Side-chain swaps in a minibinder against sphingosine kinase 2

The binder covers an exposed strand, the hydrophobic surface beside it, and nearby helices and glycine-rich loops on the DAGKc domain of human sphingosine kinase 2. All structures and binding effects here are computed, not measured, and could be mistaken.

Target sequence: PRPPRLLLLVNPFGGRGLAWQWCKNHVLPMISEAGLSFNLIQTERQNHARELVQGLSLSEWDGIVTVSGDGLLHEVLNGLLDRPDWEEAVKMPVGILPCGSGNALAGAVNQHGGFEPALGLDLLLNCSLLLCRGGGHPLDLLSVTLAS

Starting binder: MRRRFILTFEGGVEVEVEAEEEFDPDEDSASAEVTVTVDGVEYEAVIISKDPDEPAFAFAVSDPVDFGLFKLNASAVPR

The predicted pose of the binder on its target:
């Protein structure tokens, strides 16, 4: 099968600037060596990823990968749900590479991926290995309300 | 800060949980992690929130993760 084409969204200021360095030095080489096709966009402001995803041509991409932390993922999800075609848009596979400081989901993925608990670069490398294995892993998205 | 959340799973099953929520200024978001058991299945739930006017999202992980590109099951998200 042909390699998937991934849209990578990175907040270059995440991790006090380390997000961009780790993306360049570790993420991109690993993805390239795995034979995955990608385009990379650096976000420039709050909600930039949300705006990009809202306007995205879904047929051009096989997945959206956040290269940062939990906040950028939240923007992507809102962008998908903001679309008039949200029922189709939410089927877009998503990936998470922890290059920021708020990496709760990546931590859970690491534990369930069979890795030792990890932080920092080790966490990033583990999640990158999982991403390079391909796609299609189901993940439940739940509704959340604040209880009193 | 500890907060209480109601998580709605597929089929309308609601579970109230209490979890420590931590704010990350770099991500302009807060997250909380909690283990919850529903119908004998143990999930690690990760809750991510931002502005009060925006929905919070939760992901439930129960199975070994083989691949890092995820197909979201959004059937519990109301529309």
């Amino acid at each position: 099968p042909r390699p998937p084409r991934l849209l990578l969204l990175v907040n270059p200021f995440g991790g006090r600037g380390l997000a961009w360095q780790w993306c360049k030095n570790h993420v991109l080489p690993m993805i390239s060596e795995a034979g995955l096709s990608f385009n990379l966009i650096q976000t420039e402001r709050q909600n930039h990823a949300r705006e990009l995803v809202q306007g995205l041509s879904l047929s051009e991409w096989d997945g959206i990968v956040t290269v940062s932390g939990d906040g950028l993922l939240h923007e992507v999800l809102n962008g998908l749900l903001d679309r008039p075609d949200w029922e189709e848009a939410v089927k877009m596979p998503v990936g998470i590479l922890p290059c920021g400081s708020g990496n709760a989901l990546a931590g859970a993925v690491n534990q369930h991926g069979g890795f030792e608990p990890a932080l920092g670069l080790d966490l990033l490398l583990n999640c990158s290995l999982l991403l390079c294995r391909g796609g299609g892993h189901p993940l439940d998205l739940l509704s959340v309300t604040l209880a009193s | 800060m500890r907060r209480r959340f109601i998580l709605t799973f597929e089929g309308g099953v609601e579970v109230e949980v209490e979890a420590e929520e931590e704010f990350d200024p770099d991500e302009d978001s807060a997250s909380a992690e909690v283990t919850v058991t529903v119908d004998g299945v143990e999930y690690e739930a990760v809750i991510i929130s931002k502005d009060p006017d925006e929905p919070a999202f939760a992901f439930a992980v129960s199975d070994p993760v083989d691949f890092g590109l995820f197909k979201l099951n959004a059937s519990a998200v109301p529309r």

Every swap is in the binder. Each mutant is compared with the baseline, meaning the best design so far.

The model suggests that swapping aspartate 26 to glutamate, glutamate 54 to threonine and phenylalanine 70 to leucine raises affinity. The longer Glu26 hydrogen bonds to the target backbone at Gly15, Arg16 and Ser101. That may outweigh position 54 losing its salt bridge to target Arg50 and Leu70 packing less extensively, though no swap is isolated. All three enter the baseline.

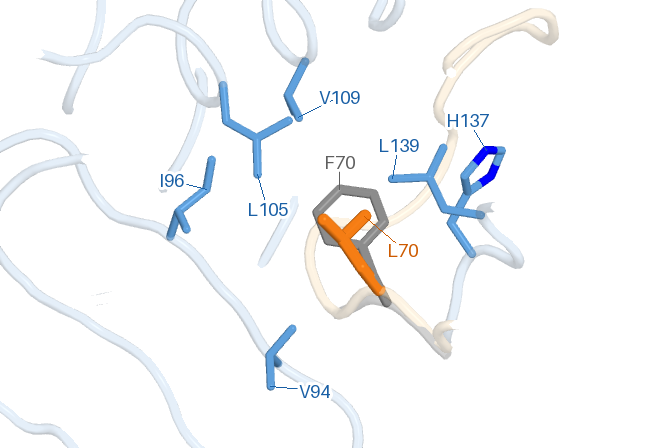
Phenylalanine 70 to leucine near target Val94, Val109 and His137, with the old side chain gray, the new one orange and target residues blue. These views use one predicted model apiece and draw its polar contacts as dashes; the text counts only contacts that most of the models share.

Changing aspartate 28 to glycine, threonine 54 to glutamate, aspartate 66 to serine and leucine 69 to tryptophan is predicted to be very unfavorable for binding. The bridge to target Arg50 returns, but Gly28 loses target Gln46. Trp69 touches more of the target pocket around Leu6, Pro93 and Leu131, yet may crowd it.

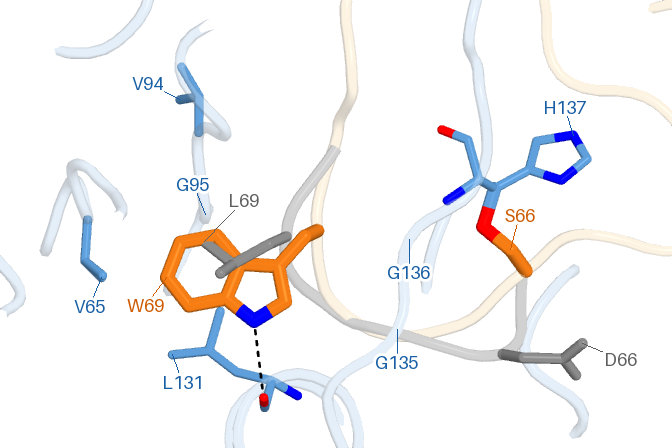
Leucine 69 to tryptophan and aspartate 66 to serine, with target Val94, Leu131 and His137.

Swapping isoleucine 6 to leucine, threonine 54 to glutamate and phenylalanine 57 to glutamate strongly disfavors modelled binding. Glu57 hydrogen bonds to target His74 and Asn78 but gives up the ring's packing against Leu77, Leu81 and Leu141, and the binder docks differently. A charge probably suits that greasy patch poorly.

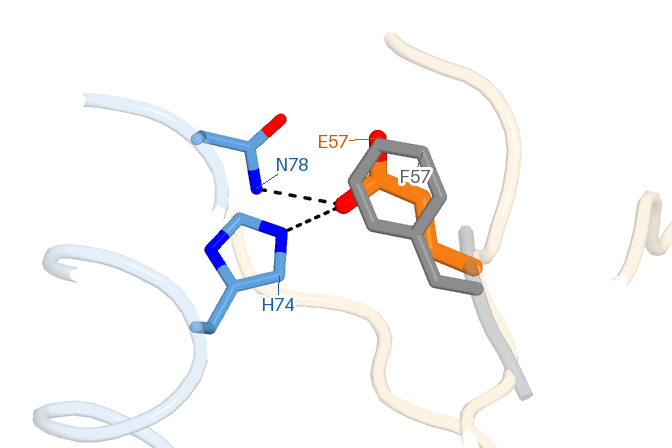
Phenylalanine 57 to glutamate near target His74 and Asn78, with the old binder overlaid on the new pose.

The mutant with glutamate 44 to aspartate, valine 61 to isoleucine, and leucines 69 and 70 to phenylalanine is classed by prediction as affinity-reducing. Both rings find hydrophobic partners, but the binder shifts and its Arg4 loses backbone pairing with target Ala147. Two adjacent rings may be hard to accommodate.

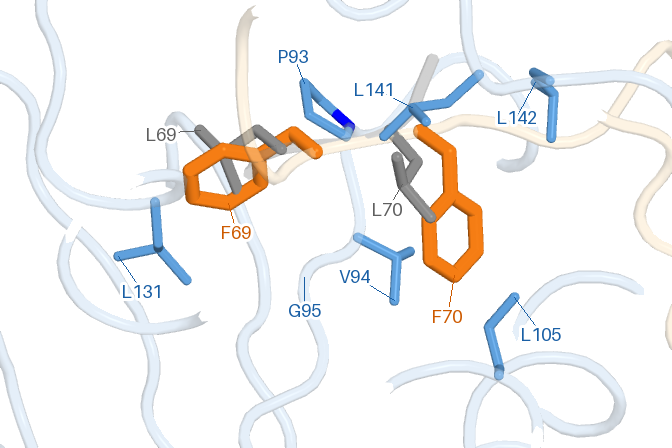
Leucines 69 and 70 to phenylalanine among target Val94, Leu105, Leu131 and Leu141.

With isoleucine 48 to histidine, leucine 70 to phenylalanine, lysine 71 to histidine and alanine 76 to asparagine, predicted affinity declines sharply. Phe70 regains its original packing and His71 keeps the lysine's contacts. Binder Glu27 loses hydrogen bonds to target Ser68 and Gly69, but the contacts don't clearly explain so large a drop.

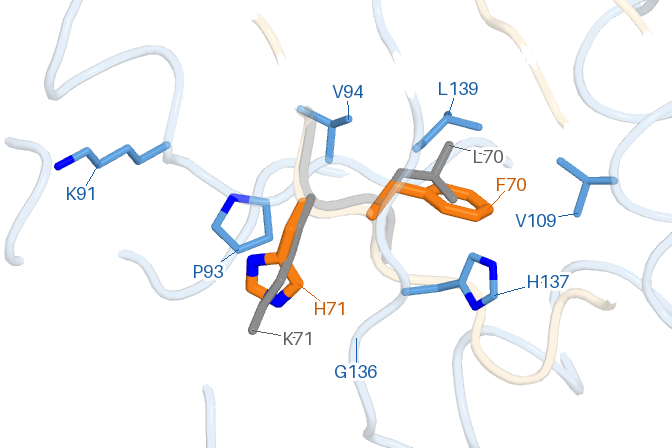
Leucine 70 to phenylalanine and lysine 71 to histidine, beside target Pro93, Val94 and Leu139.

The model suggests that glutamate 27 to aspartate, valine 61 to isoleucine and lysine 71 to glutamate leave affinity higher than before. Ile61 adds target Ala108 to its packing against His112 and Leu139. Glu71 preserves the backbone pairing, while Asp27 keeps only a hydrogen bond to target Gly71. The fuller packing may help, but the credit is shared. This becomes the baseline.

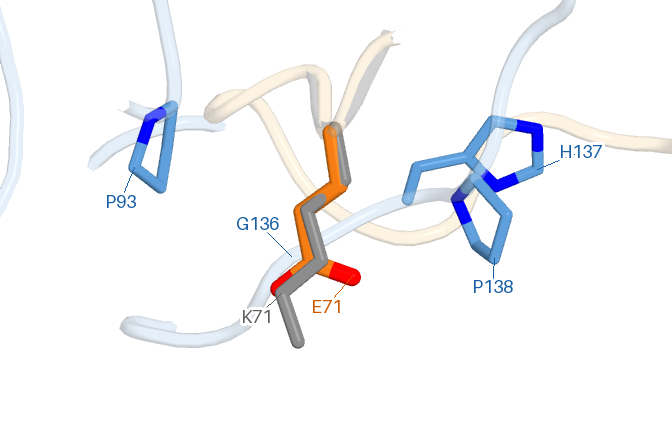
Lysine 71 to glutamate beside target Pro93, Gly136 and His137.

Together, arginine 4 to leucine, isoleucine 48 to tyrosine, valine 65 to leucine and aspartate 66 to lysine are computed to be unfavorable for binding. The swapped positions keep their contacts, but binder Glu26 and Asp27 lose hydrogen bonds to the target backbone at Ser101 and Gly71. Bulky Tyr48, now against Gly71, may disturb that region.

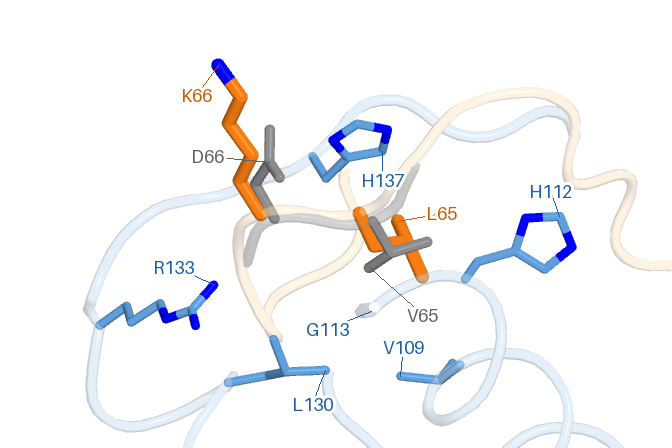
Valine 65 to leucine and aspartate 66 to lysine, near target Val109, His112 and Arg133.

Swapping lysine 50 to glutamate, aspartate 63 to glutamate and glutamate 71 to tyrosine has a roughly neutral influence on predicted binding. Position 50 trades a salt bridge with target Glu75 for a like-charge approach, while Tyr71 adds packing against target His137. These effects may cancel, and the baseline stays.

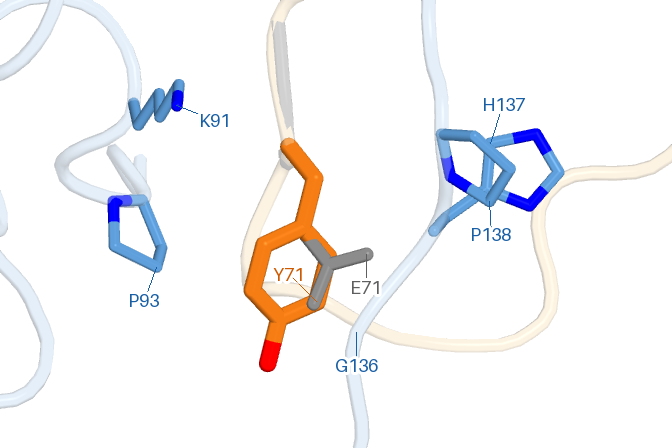
Glutamate 71 to tyrosine beside target Pro93, Gly136 and His137.

Combining isoleucine 6 to leucine, aspartate 27 to glutamate and valine 65 to leucine gives a mutant modelled as affinity-neutral. Glu27 recovers its hydrogen bonds around target Gly69 and Leu65 reaches target Val109, but binder Lys50 loses its salt bridge. None of these swaps is kept.

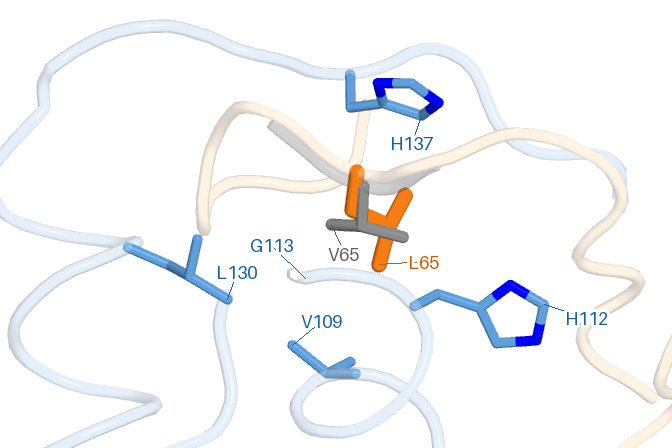
Valine 65 to leucine near target Val109, His112 and His137.

For the mutant carrying arginine 4 to aspartate, glutamate 16 to tyrosine, aspartate 24 to threonine and leucine 69 to histidine, expected affinity falls steeply. Thr24 lacks the aspartate's hydrogen bonds to target Ser101 and Gly102, and the more polar His69 leaves target Leu6 and Leu131. Either loss could matter.

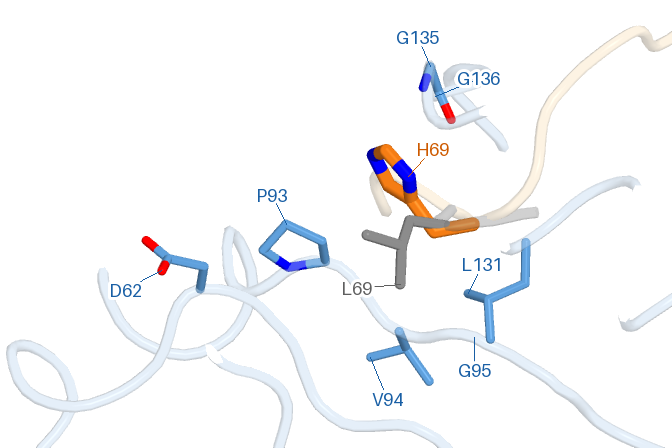
Leucine 69 to histidine near target Pro93, Leu131 and Gly135.

According to the model, threonine 54 to proline, valine 65 to glutamate and leucine 69 to tryptophan leave affinity far lower. Binder Glu65 loses the valine's backbone pairing with target His112 and its packing against His112 and His137. Trp69 again contacts much of its pocket, so touching more residues need not mean fitting better.

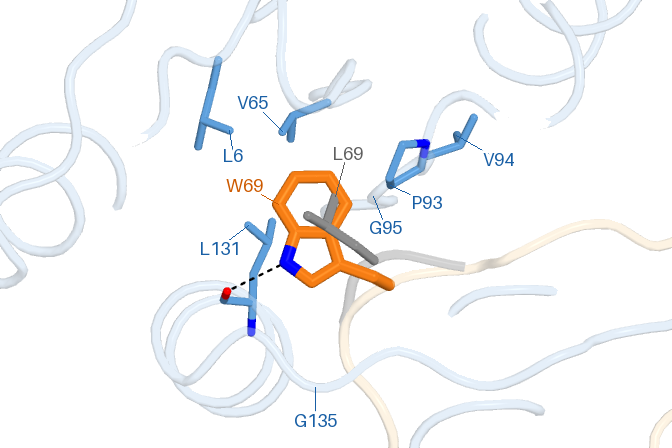
Leucine 69 to tryptophan among target Leu6, Val65, Pro93 and Leu131.

Changing threonine 8 to isoleucine, serine 31 to tyrosine, phenylalanine 59 to methionine and asparagine 73 to isoleucine is predicted to be highly unfavorable for binding. Phe59 spans target Leu73, Leu77, Leu105, Leu139 and Leu141, whereas methionine keeps only Leu73. Binder Ile73 loses backbone pairing with the target strand and the pose shifts, suggesting that central anchors have loosened.

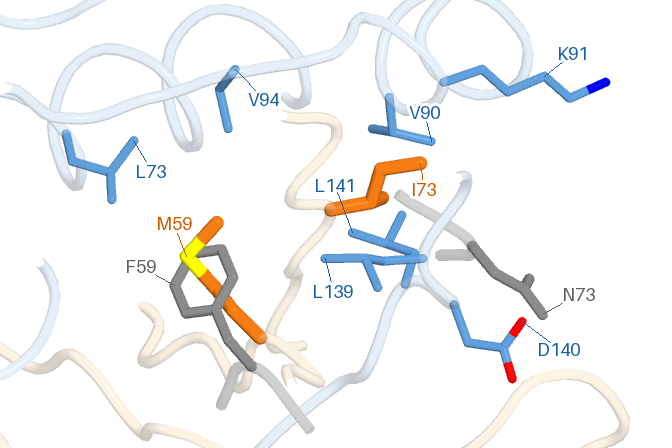
Phenylalanine 59 to methionine and asparagine 73 to isoleucine, with target Leu73, Leu139 and Leu141.

Swapping threonine 8 to asparagine, glutamate 26 to arginine, glutamate 44 to histidine and leucine 69 to valine disfavors computed binding. Arg26 gives up the glutamate's hydrogen bonds and brings positive charge near target Arg16. Val69 appears too short to reach target Leu6 and Leu131. New hydrogen bonds from Asn8 apparently cannot compensate.

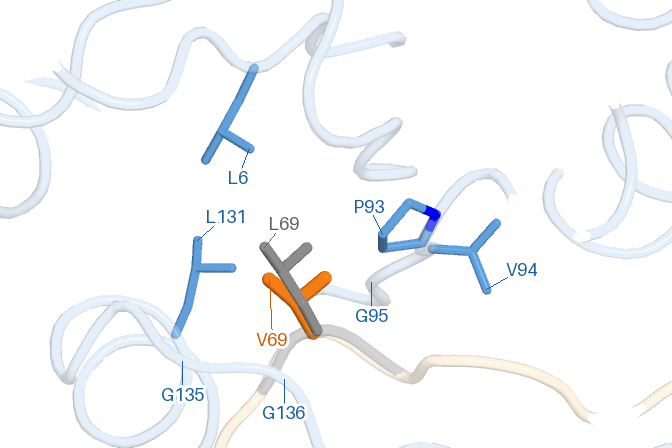
Leucine 69 to valine near target Leu6, Pro93 and Leu131.

The mutant with alanine 56 to methionine, phenylalanine 57 to tyrosine, aspartate 63 to glutamate and leucine 69 to phenylalanine is predicted to be affinity-enhancing. Met56 extends along target Val144, Thr145 and Leu146. Tyr57 keeps the leucine packing and hydrogen bonds to target Asn78. Phe69 adds target Val65 and backbone pairing with Gly135. Unlike in the earlier Phe69 mutant, its binder neighbor is Leu70, which may leave it room. All four swaps are kept.

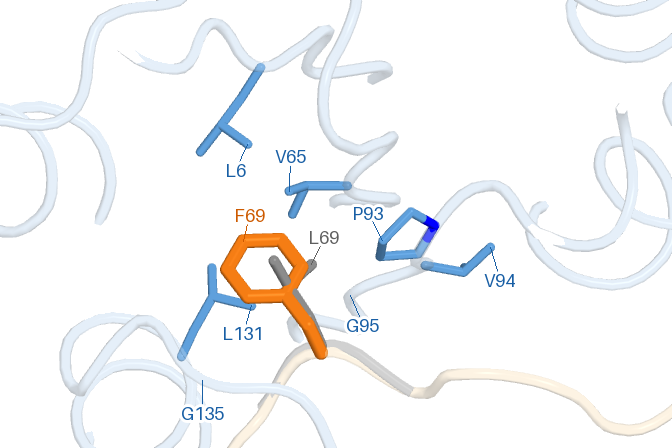
Leucine 69 to phenylalanine among target Leu6, Val65, Pro93 and Leu131.

With isoleucine 6 to leucine, proline 55 to serine and phenylalanine 67 to asparagine, predicted affinity holds steady. Binder positions 6 and 55 retain their backbone hydrogen bonds, and Asn67 trades packing against target Arg133 for a hydrogen bond to Gly134, so that ring seems dispensable. The baseline stays.

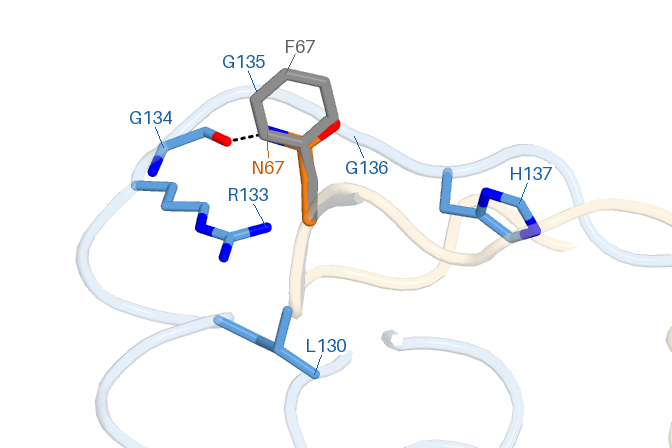
Phenylalanine 67 to asparagine beside target Arg133, Gly134 and Gly135.

The best design overall carries Glu26, Asp27, Thr54, Met56, Tyr57, Ile61, Glu63, Phe69, Leu70 and Glu71. Its predicted binding ranks far above the start, with a confidently modelled interface.

Final binder: MRRRFILTFEGGVEVEVEAEEEFDPEDDSASAEVTVTVDGVEYEAVIISKDPDTPMYAFAISEPVDFGFLELNASAVPR

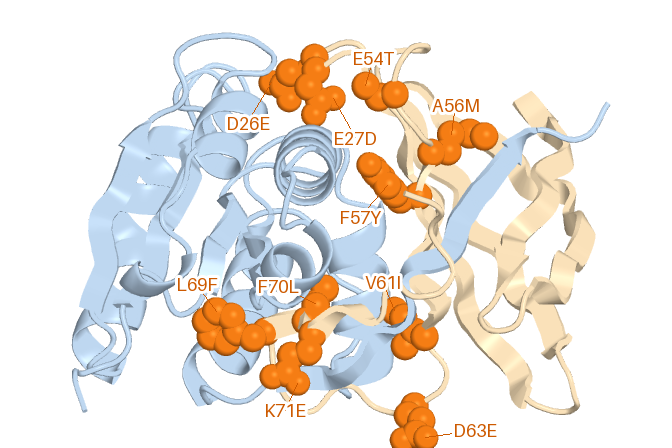
The final complex, with the target pale blue, the binder pale orange and side chains that differ from the start as orange spheres.

The predictions favor a binder that pairs its backbone with the target strand from His137 to Ala147 and fills the hydrophobic surface alongside. On the binder, that means aromatic rings at 57 and 59, aliphatic side chains at 61, 65 and 70, and leucine or phenylalanine at 69. They also favor acidic residues at 24 and 26 facing the target's glycine-rich loops, and Asn73 with its strand pairing intact.

Because swaps come in groups, the cautions are inferences. The predictions argue against tryptophan, histidine or valine at 69, glutamate at 57 or 65, arginine at 26, rings at 48, and phenylalanine at both 69 and 70.